User: Where a small binder meets a DUF5642 domain-containing protein from Nocardiopsis, a helical arginine of the target stands out, a positive charge in a site with many acidic and hydrophobic residues. How does a 64-residue minibinder sit there?

The target sequence is: MRSCHRPPRSHRVDAGHKGNLAILPPFSRPGLRTTAAAALALGLTACGGGGAEAQGDADQLHEAQLLQFQDVTQLSEGGESGAYSELTTVQYSAEIRDGTELDKPECVDATNRWGDLDTVQDAPTSVATYEWEKGVVTSLLVQLPSEEASEALDETPPADCSEYTATYEDGTSSEYSVGDLDLQEVGDESRAHSIDVETDGELSSMISVLYRNDGVLGTTSVIGDGDPAEYEEMLVGFTEAAIDRQNQTLG

The starting binder is: RRRREREKEILSKFARIFAEMGDNTLIGTIAKLLEELEDDDDDDGSERLRRLFRLFFRIFFRRR

The predicted pose of the binder on its target:
Amino acid sequence: MRSCHRPPRSHRVDAGHKGNLAILPPFSRPGLRTTAAAALALGLTACGGGGAEAQGDADQLHEAQLLQFQDVTQLSEGGESGAYSELTTVQYSAEIRDGTELDKPECVDATNRWGDLDTVQDAPTSVATYEWEKGVVTSLLVQLPSEEASEALDETPPADCSEYTATYEDGTSSEYSVGDLDLQEVGDESRAHSIDVETDGELSSMISVLYRNDGVLGTTSVIGDGDPAEYEEMLVGFTEAAIDRQNQTLG
Amino acid sequence: RRRREREKEILSKFARIFAEMGDNTLIGTIAKLLEELEDDDDDDGSERLRRLFRLFFRIFFRRR
């Protein structure tokens, strides 16, 4: 009774879904020769266009990451590039979040809601990590059409997510506080926020700038326990330098 | 060995904290550190990752 899907009648049981051929036969199917030809054509149209082009564009985007800004130096071991949803760091973060309970379940990904957008999943992405004596700095770049990058920037945290508690698998917990920052605007559009985390009496902070530079959606963050004003000043300087390099390298 | 187990515990704690901060960048670096601690003896050659671990430890345990 489920034959309402497109004309799978000739190649069958297709369900007009994305990857409706995700139920493609295993390798042991006898029709391998003919299905291989059709699957190659469909695979190239459905999969290859997104994966191969996204990786090449992501590698190019990765070359646009800053190598150094003042005494903030790129840690090459902390970098990745590829389609957003295929990055190891993205997949592990999602796995950890799945194992974590929030007292406000709607606050999962509150400061990173743009990461759930369908247009982001296959988008070329680059991540880089930097060491700095006063903290750890990170830079994430996503390539999107300019209008979609602007819409992603508007994915702000829900108002009731300014404070929440996370309880981890081992029963320990952390208290999170999220605040808006009135930071100097960078790029075409930007917004900034801070997150304070208290765990076992120890307080740590992250300050982040999310920005758009044409078709590049970027996030620059610093994590540490130092002077917030110094971190804000460094983030503005770092991000302005990063935008300049993007314009020279990509443009 | 006991040192490696303590380091794994500390790194796992960082990963949990950072994931709920919405940081999708550092988790991959922490995963690489955890993998190196599991693989054993060889000096891994990644002195910079060990510096990053010491930086995290200093940031979170500075008062100790």

Advisor: All structures and binding outcomes here are computational predictions, not measurements. That arginine is the target's Arg97. The binder's first helix lies near it and reaches the target's strands around Tyr176 and Val197. Its second helix meets Thr89, Tyr92 and Ser93, and its third runs past Val136 toward Asp225. Residues numbered up to 64 are the binder's, and all higher numbers are the target's. Each step is compared with the baseline, the best design so far.

User: What does I27Y do?

Advisor: Predicted affinity decreases. Ile27, on the second helix, rests against the target's Tyr92, Ser93 and Ile96. With tyrosine there, the binder has no reliable modelled placement, which suggests the ring is too bulky for that helical face.

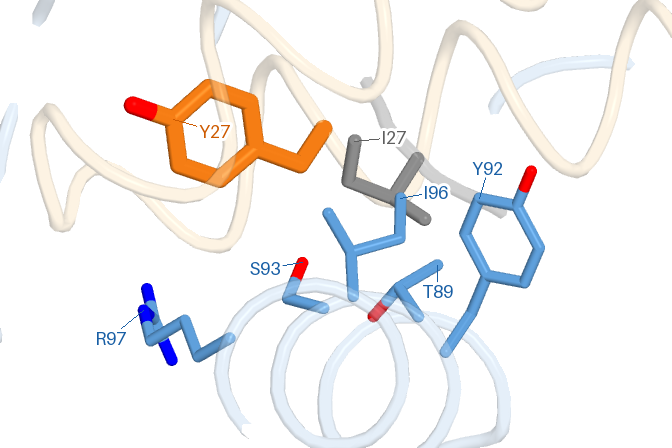
I27Y beside target Tyr92, Ser93 and Ile96, with the old side chain gray, the new one orange and target residues blue. The close-ups each come from a single predicted structure, whose polar contacts are dashed; a bond that most other predictions lack is treated as absent in the text.

User: And A19I+R58N?

Advisor: This is a poorer predicted binder. Ala19, on the first helix, touches Ile96 and makes a backbone hydrogen bond with Arg97, while Arg58, on the third, bonds to the backbone of Glu133. The variant's position is uncertain. Isoleucine may crowd the first site, or asparagine may fall short of the second.

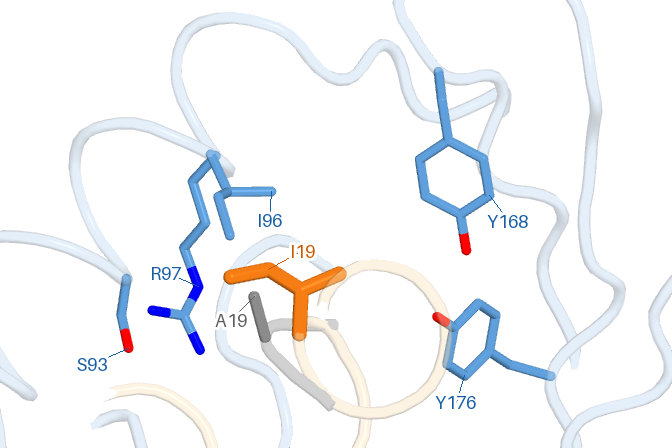
A19I near target Ser93, Ile96 and Arg97.

User: What about R16E+R64Y?

Advisor: Predicted affinity increases, and this becomes the baseline. Glu16, on the first helix, keeps the arginine's packing against Ile96 and Tyr168 but loses its salt bridge to Asp170. The binder's Lys13 now pairs with Asp170 and hydrogen-bonds to Thr172. At the tail, Tyr64 gives up a salt bridge to Glu202 and finds no lasting partner. Lys13 may compensate, but the contacts don't show which mutation helps.

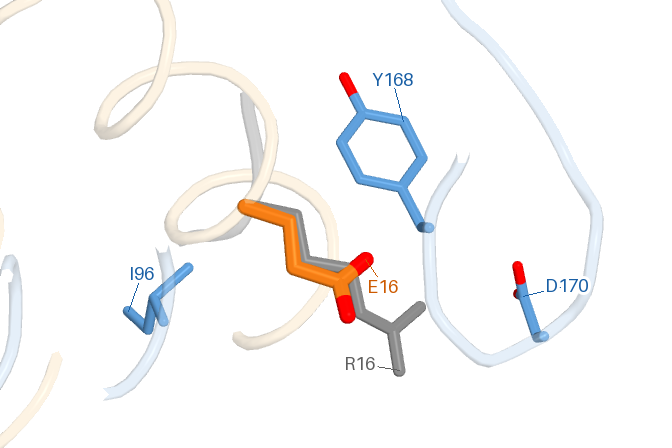
R16E with target Ile96, Tyr168 and Asp170.

User: How does E20Q compare?

Advisor: Predicted affinity is essentially unchanged, so the baseline stays. Like Glu20 on the first helix, glutamine packs against Thr100 and Tyr176 and keeps a backbone hydrogen bond with Tyr164, though it trades Ala166 for Leu102. A neutral polar side chain of the same length apparently serves here.

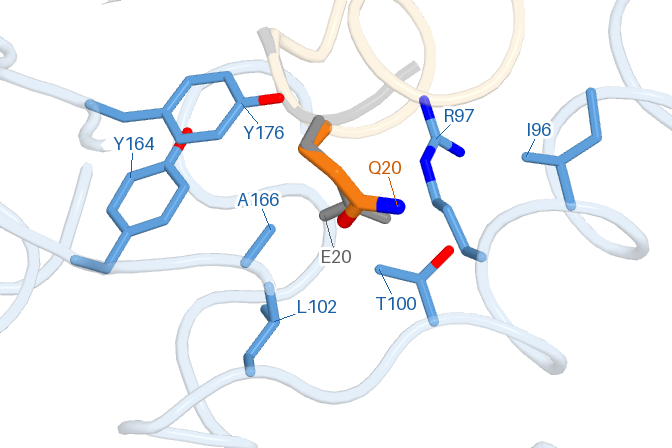
E20Q among target Thr100, Leu102, Tyr164, Ala166 and Tyr176.

User: What happens with A19Y+F60R?

Advisor: It is a much poorer predicted binder, with no dependable bound arrangement. Tyrosine adds a large ring where Ala19 sits close to Ile96. Arginine puts a charge where Phe60, on the third helix, covers Ser204, Ile223 and Gly224. Either could be disruptive.

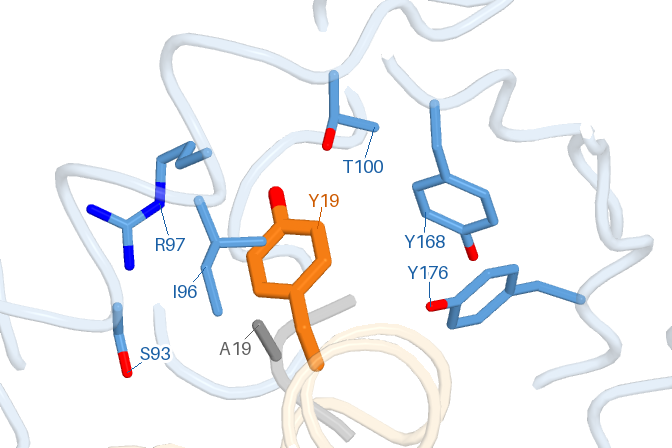
A19Y near target Ile96, Arg97 and Tyr168.

User: And I17V+N24D?

Advisor: Predicted affinity decreases. On the first helix, the shorter Val17 keeps Val197 but loses Thr199. On the second, Asp24 retains the asparagine's bonds to Tyr84 and Thr89, adds hydrogen bonds to Ser93 and Asn112, and forms a salt bridge with Arg97. Meanwhile the binder's Asp23 loses backbone bonds to Ser93 and Arg97, and Glu16 sits near the like-charged Asp170. The new polar contacts may not repay these costs.

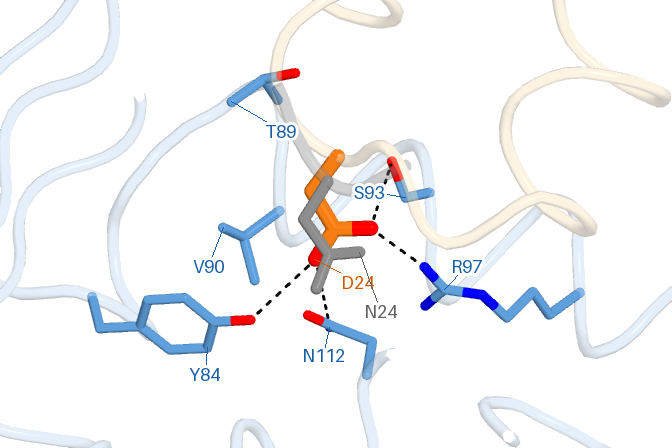
N24D with target Tyr84, Ser93, Arg97 and Asn112.

User: What comes of A15Y+T29L?

Advisor: Predicted affinity decreases sharply, and the binder settles into no clear position. Ala15, on the first helix, only grazes Ile96. Thr29, on the second, lies against Gly78 and hydrogen-bonds to Thr129, which leucine's side chain cannot do. That loss or the added bulk at either site could be responsible.

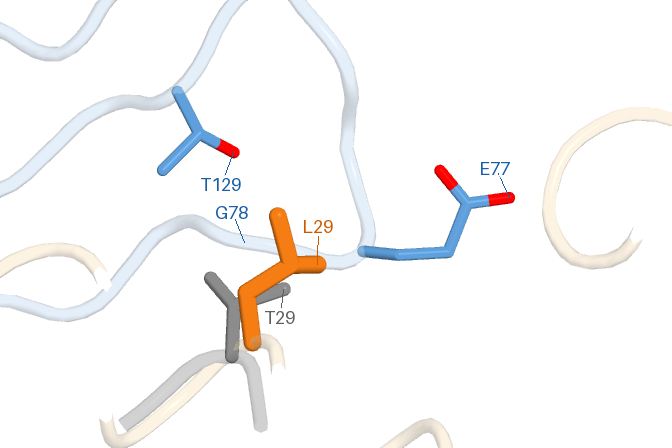
T29L beside target Glu77, Gly78 and Thr129.

User: How about E16Y+I17L+E20Q+L49K?

Advisor: The result is a far poorer predicted binder, without a trustworthy placement. Three mutations alter the first helix where it meets Ile96, Tyr168, Tyr176 and Val197, and the other replaces Leu49, which rests on Glu77 from the third helix. E20Q is tolerated alone, so suspicion falls on the others or on the combination.

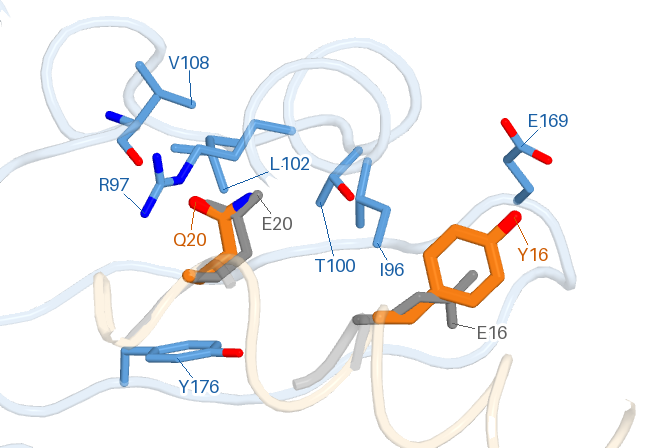
E20Q and E16Y near target Ile96, Arg97, Thr100 and Tyr176.

User: What does M21K+F60N do?

Advisor: Predicted affinity decreases steeply, and no convincing complex emerges. Met21, on the first helix, nestles among Tyr176, Ile195, Val197 and Met206, where burying a lysine's charge should be costly. Asparagine also removes Phe60's hydrophobic cover over Ile223. Both explanations are plausible, and this step cannot separate them.

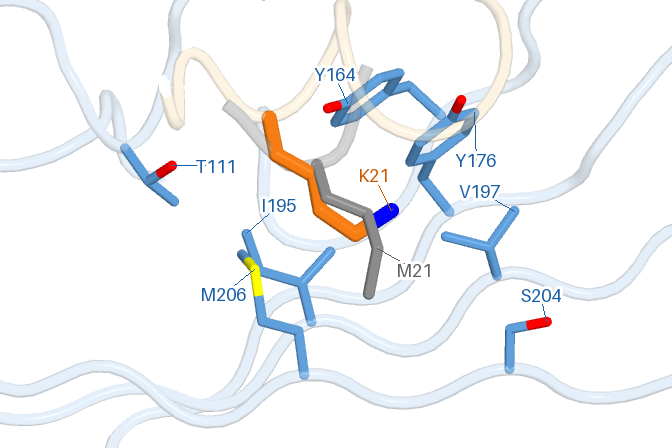
M21K among target Tyr176, Ile195, Val197 and Met206.

User: And E20V by itself?

Advisor: It makes a poorer predicted binder. Valine still packs against Thr100, Ala166 and Tyr176, but the backbone hydrogen bond with Tyr164 disappears. Since glutamine is tolerated, the likely problem is lost reach or polarity more than lost charge. Valine's branched shape also suits a helix less well.

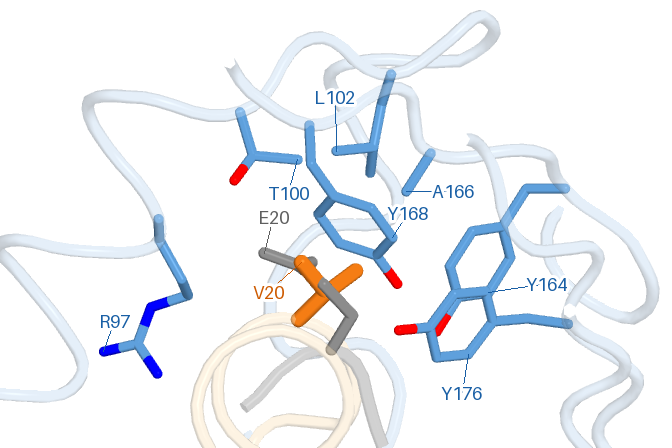
E20V with target Thr100, Tyr164, Ala166 and Tyr176.

User: What about E16L+E20A?

Advisor: Predicted affinity decreases greatly, and the binder's placement becomes unreliable. Leucine could in principle pack on Ile96 and Tyr168 as Glu16 does, whereas alanine lacks Glu20's reach toward Thr100 and Tyr176. That fits a need for a long polar residue at 20, though E16L may contribute.

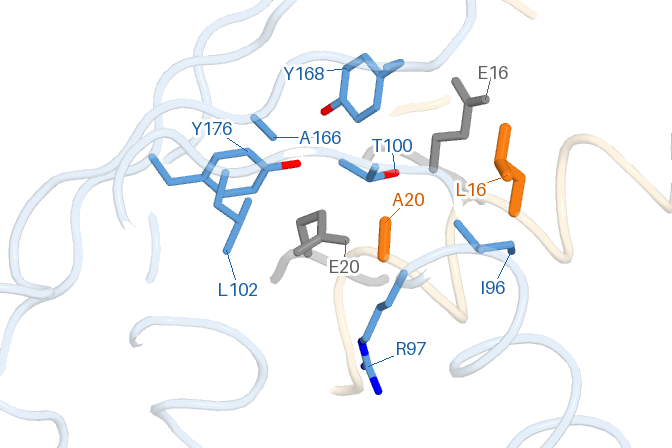
E20A and E16L, laid onto the earlier design's pose, near target Ile96, Thr100, Tyr168 and Tyr176.

User: How does I27V fare?

Advisor: This is a better predicted binder and the new baseline. Valine keeps the packing against Tyr92 and Ser93 with one carbon fewer. Elsewhere Lys13 gains Tyr168, Asp23 hydrogen-bonds to Thr138, and Met21 shifts from Tyr176 to Ile223, while Ile17 and Phe18 lose contacts. Taken with I27Y, this suggests a tight spot where a smaller side chain lets the binder seat more comfortably.

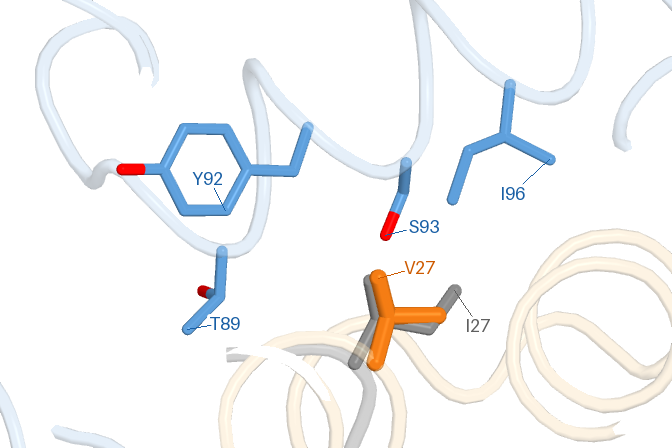
I27V against target Thr89, Tyr92, Ser93 and Ile96.

User: And A15S+R51Q?

Advisor: Predicted affinity decreases by a large margin. Ser15 brushes Ile96 just as alanine does. On the third helix, Gln51 only skims Glu131, where arginine makes a salt bridge, and Arg58 also loses its bridge to Asp225. Weaker charge pairing along this helix is the likelier cause, although serine could also destabilize the first helix.

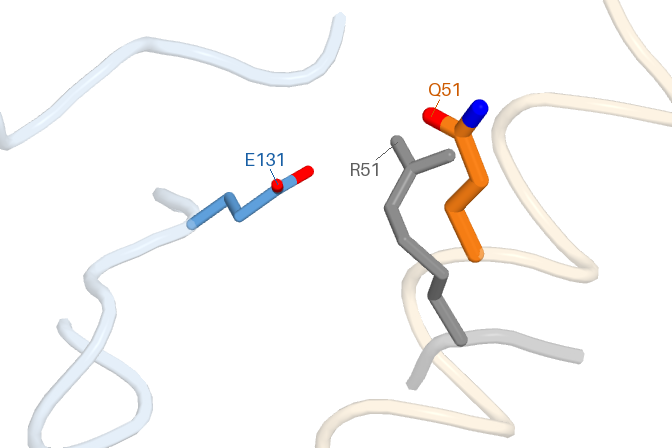
R51Q beside target Glu131.

User: What happens with N24E+L52I?

Advisor: Predicted affinity increases, and both mutations join the baseline. Glu24 keeps the hydrogen bond to Tyr84 and the packing on Val90 and Ser93, but drops the asparagine's bonds to Ser93 and Arg97. On the third helix, Ile52 packs against Glu131 and Val136, where leucine touches Leu75. Phe18 also regains Ile223. Improved packing may explain the gain, but neither mutation can take the credit alone.

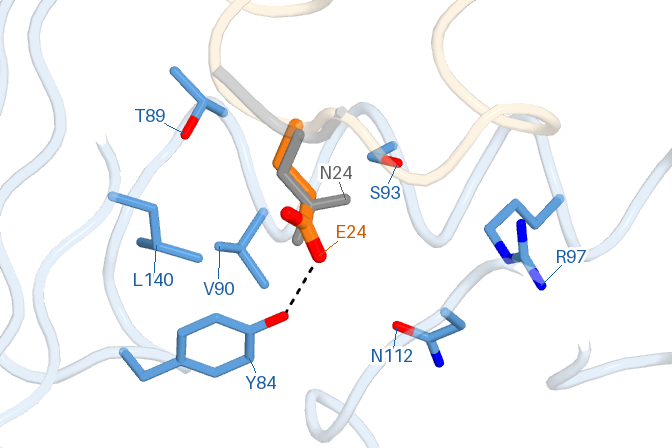
N24E with target Tyr84, Val90, Ser93 and Arg97.

User: What about E9K+E20I?

Advisor: The pair gives a poorer predicted binder. Position 9, on the first helix, has no persistent target contact either way. In this baseline Glu20 forms a salt bridge with Arg97 and hydrogen-bonds to Tyr164 and, through backbone, Thr111. Isoleucine packs in the same area but makes none of these bonds. As with E20V, hydrophobic packing seems an inadequate substitute.

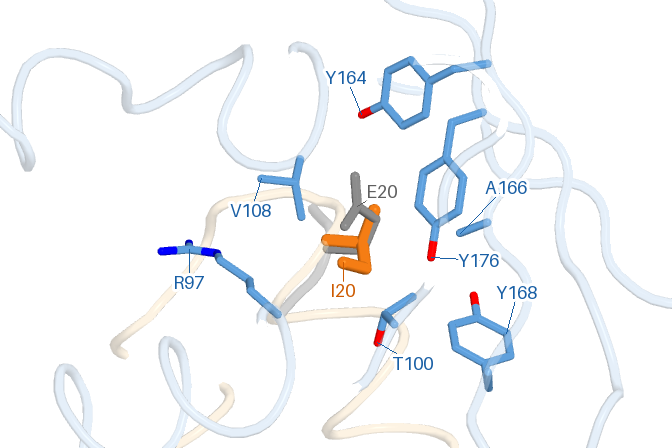
E20I among target Arg97, Thr100, Tyr164 and Tyr176.

User: And R48S+I59V?

Advisor: Predicted affinity holds about level, so the baseline stays. Both sit on the third helix. Ser48 swaps the arginine's packing on Leu75 for a hydrogen bond to Glu131, and Val59 loses Ile223 while keeping Gly224 and Asp225. Ile52 picks up Leu75, so small losses and gains may cancel.

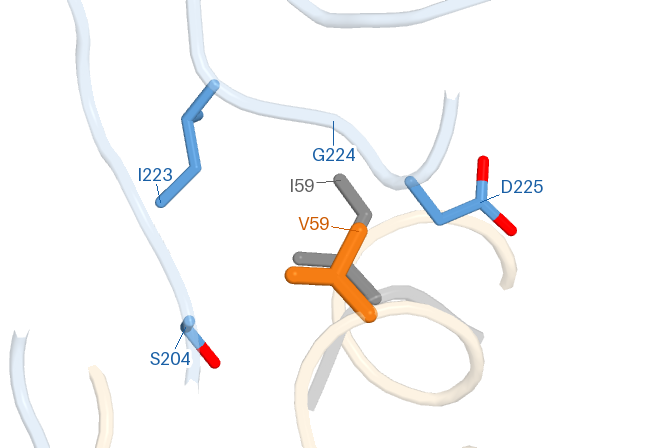
I59V near target Ile223, Gly224 and Asp225.

User: What does I10N+K13R+D23N+R48S do?

Advisor: It yields a better predicted binder, and all four carry forward. Arg13 keeps the salt bridge to Asp170 and packs on Tyr168 and Thr172, while Glu16 no longer sits close to Asp170. Asn23, in the loop after the first helix, preserves the contacts with Thr138 and Met206 without a charge. Asn10, like the isoleucine it replaces, has no regular partner, and Ser48 contacts the target only faintly. Reduced repulsion may help, but no mutation is isolated.

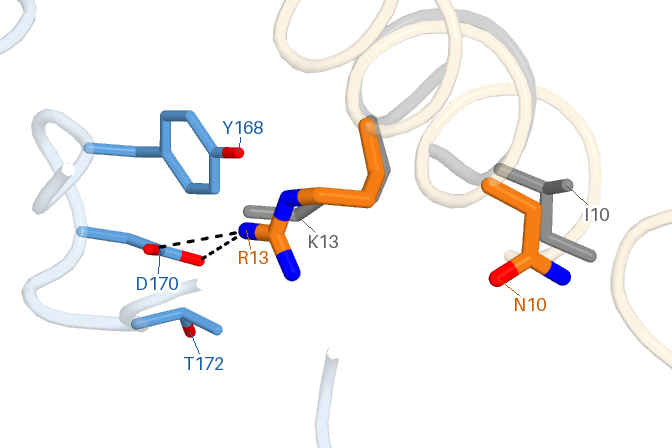
K13R and I10N, shown with target Tyr168, Asp170 and Thr172.

User: How about M21F+E24D?

Advisor: Predicted affinity decreases markedly. Phe21 keeps methionine's partners and adds Tyr176, though a rigid ring may fit less easily. Asp24 gains a salt bridge with Arg97 and a hydrogen bond to Ser93, but loses Glu24's bonds to Tyr84 and Asn112. Glu20 also loses its bond to Thr111 and its side-chain contacts with Tyr164. Both Asp24 variants pair with Arg97 and fare worse, though each carries another mutation.

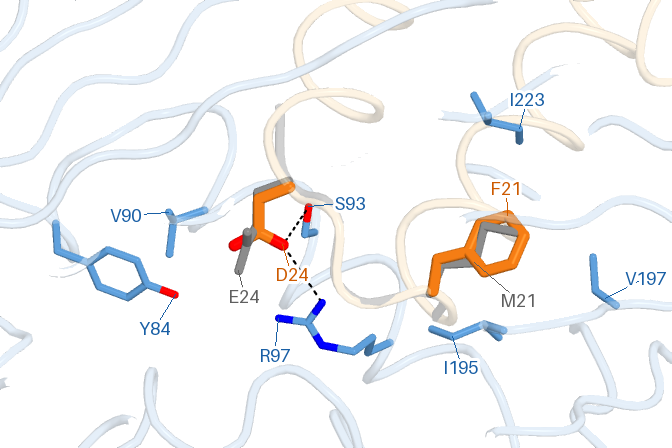
M21F and E24D with target Tyr84, Arg97, Ile195, Val197 and Ile223.

User: Which design comes out best overall?

Advisor: The one combining I10N+K13R+R16E+D23N+N24E+I27V+R48S+L52I+R64Y. It is a far better predicted binder than the start, and its interface is modelled with confidence.

Its sequence is: RRRREREKENLSRFAEIFAEMGNETLVGTIAKLLEELEDDDDDDGSESLRRIFRLFFRIFFRRY

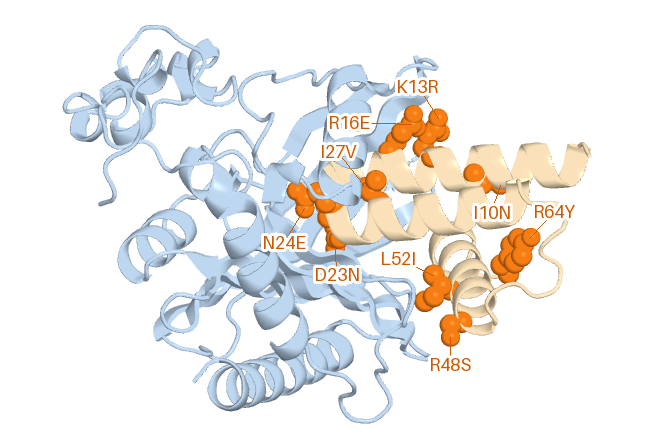
The whole final complex, with the target pale blue, the binder pale orange and side chains that differ from the start as orange spheres.

User: So what does this target want from a binder?

Advisor: The predictions favor a hydrophobic center flanked by polar anchors. The clearest evidence, from single mutations, is for a small hydrophobic residue at binder position 27 against Tyr92 and Ser93, and a long polar one at 20, where glutamate reaches Arg97 and Tyr164.

The rest comes from contacts and combined mutations, so it is less certain. The predictions favor flexible, nonpolar Met21 among Ile195, Val197 and Met206, with Ile17 on Val197, Phe18 and Phe60 on Ile223, and Ile52, Leu55 and Phe56 over Val136. Alanine suits 15 and 19 beside Ile96. Asn23, Glu24 and Thr29 supply hydrogen bonds to Thr138, Tyr84 and Thr129, and arginines at 13, 51 and 58 pair with Asp170, Glu131 and Asp225.

The modelled outcomes argue against bulk at 19 or 27, branched hydrophobic residues at 20, charged or polar replacements at 21 or 60, aspartate at 24, and giving up the positive charge at 51.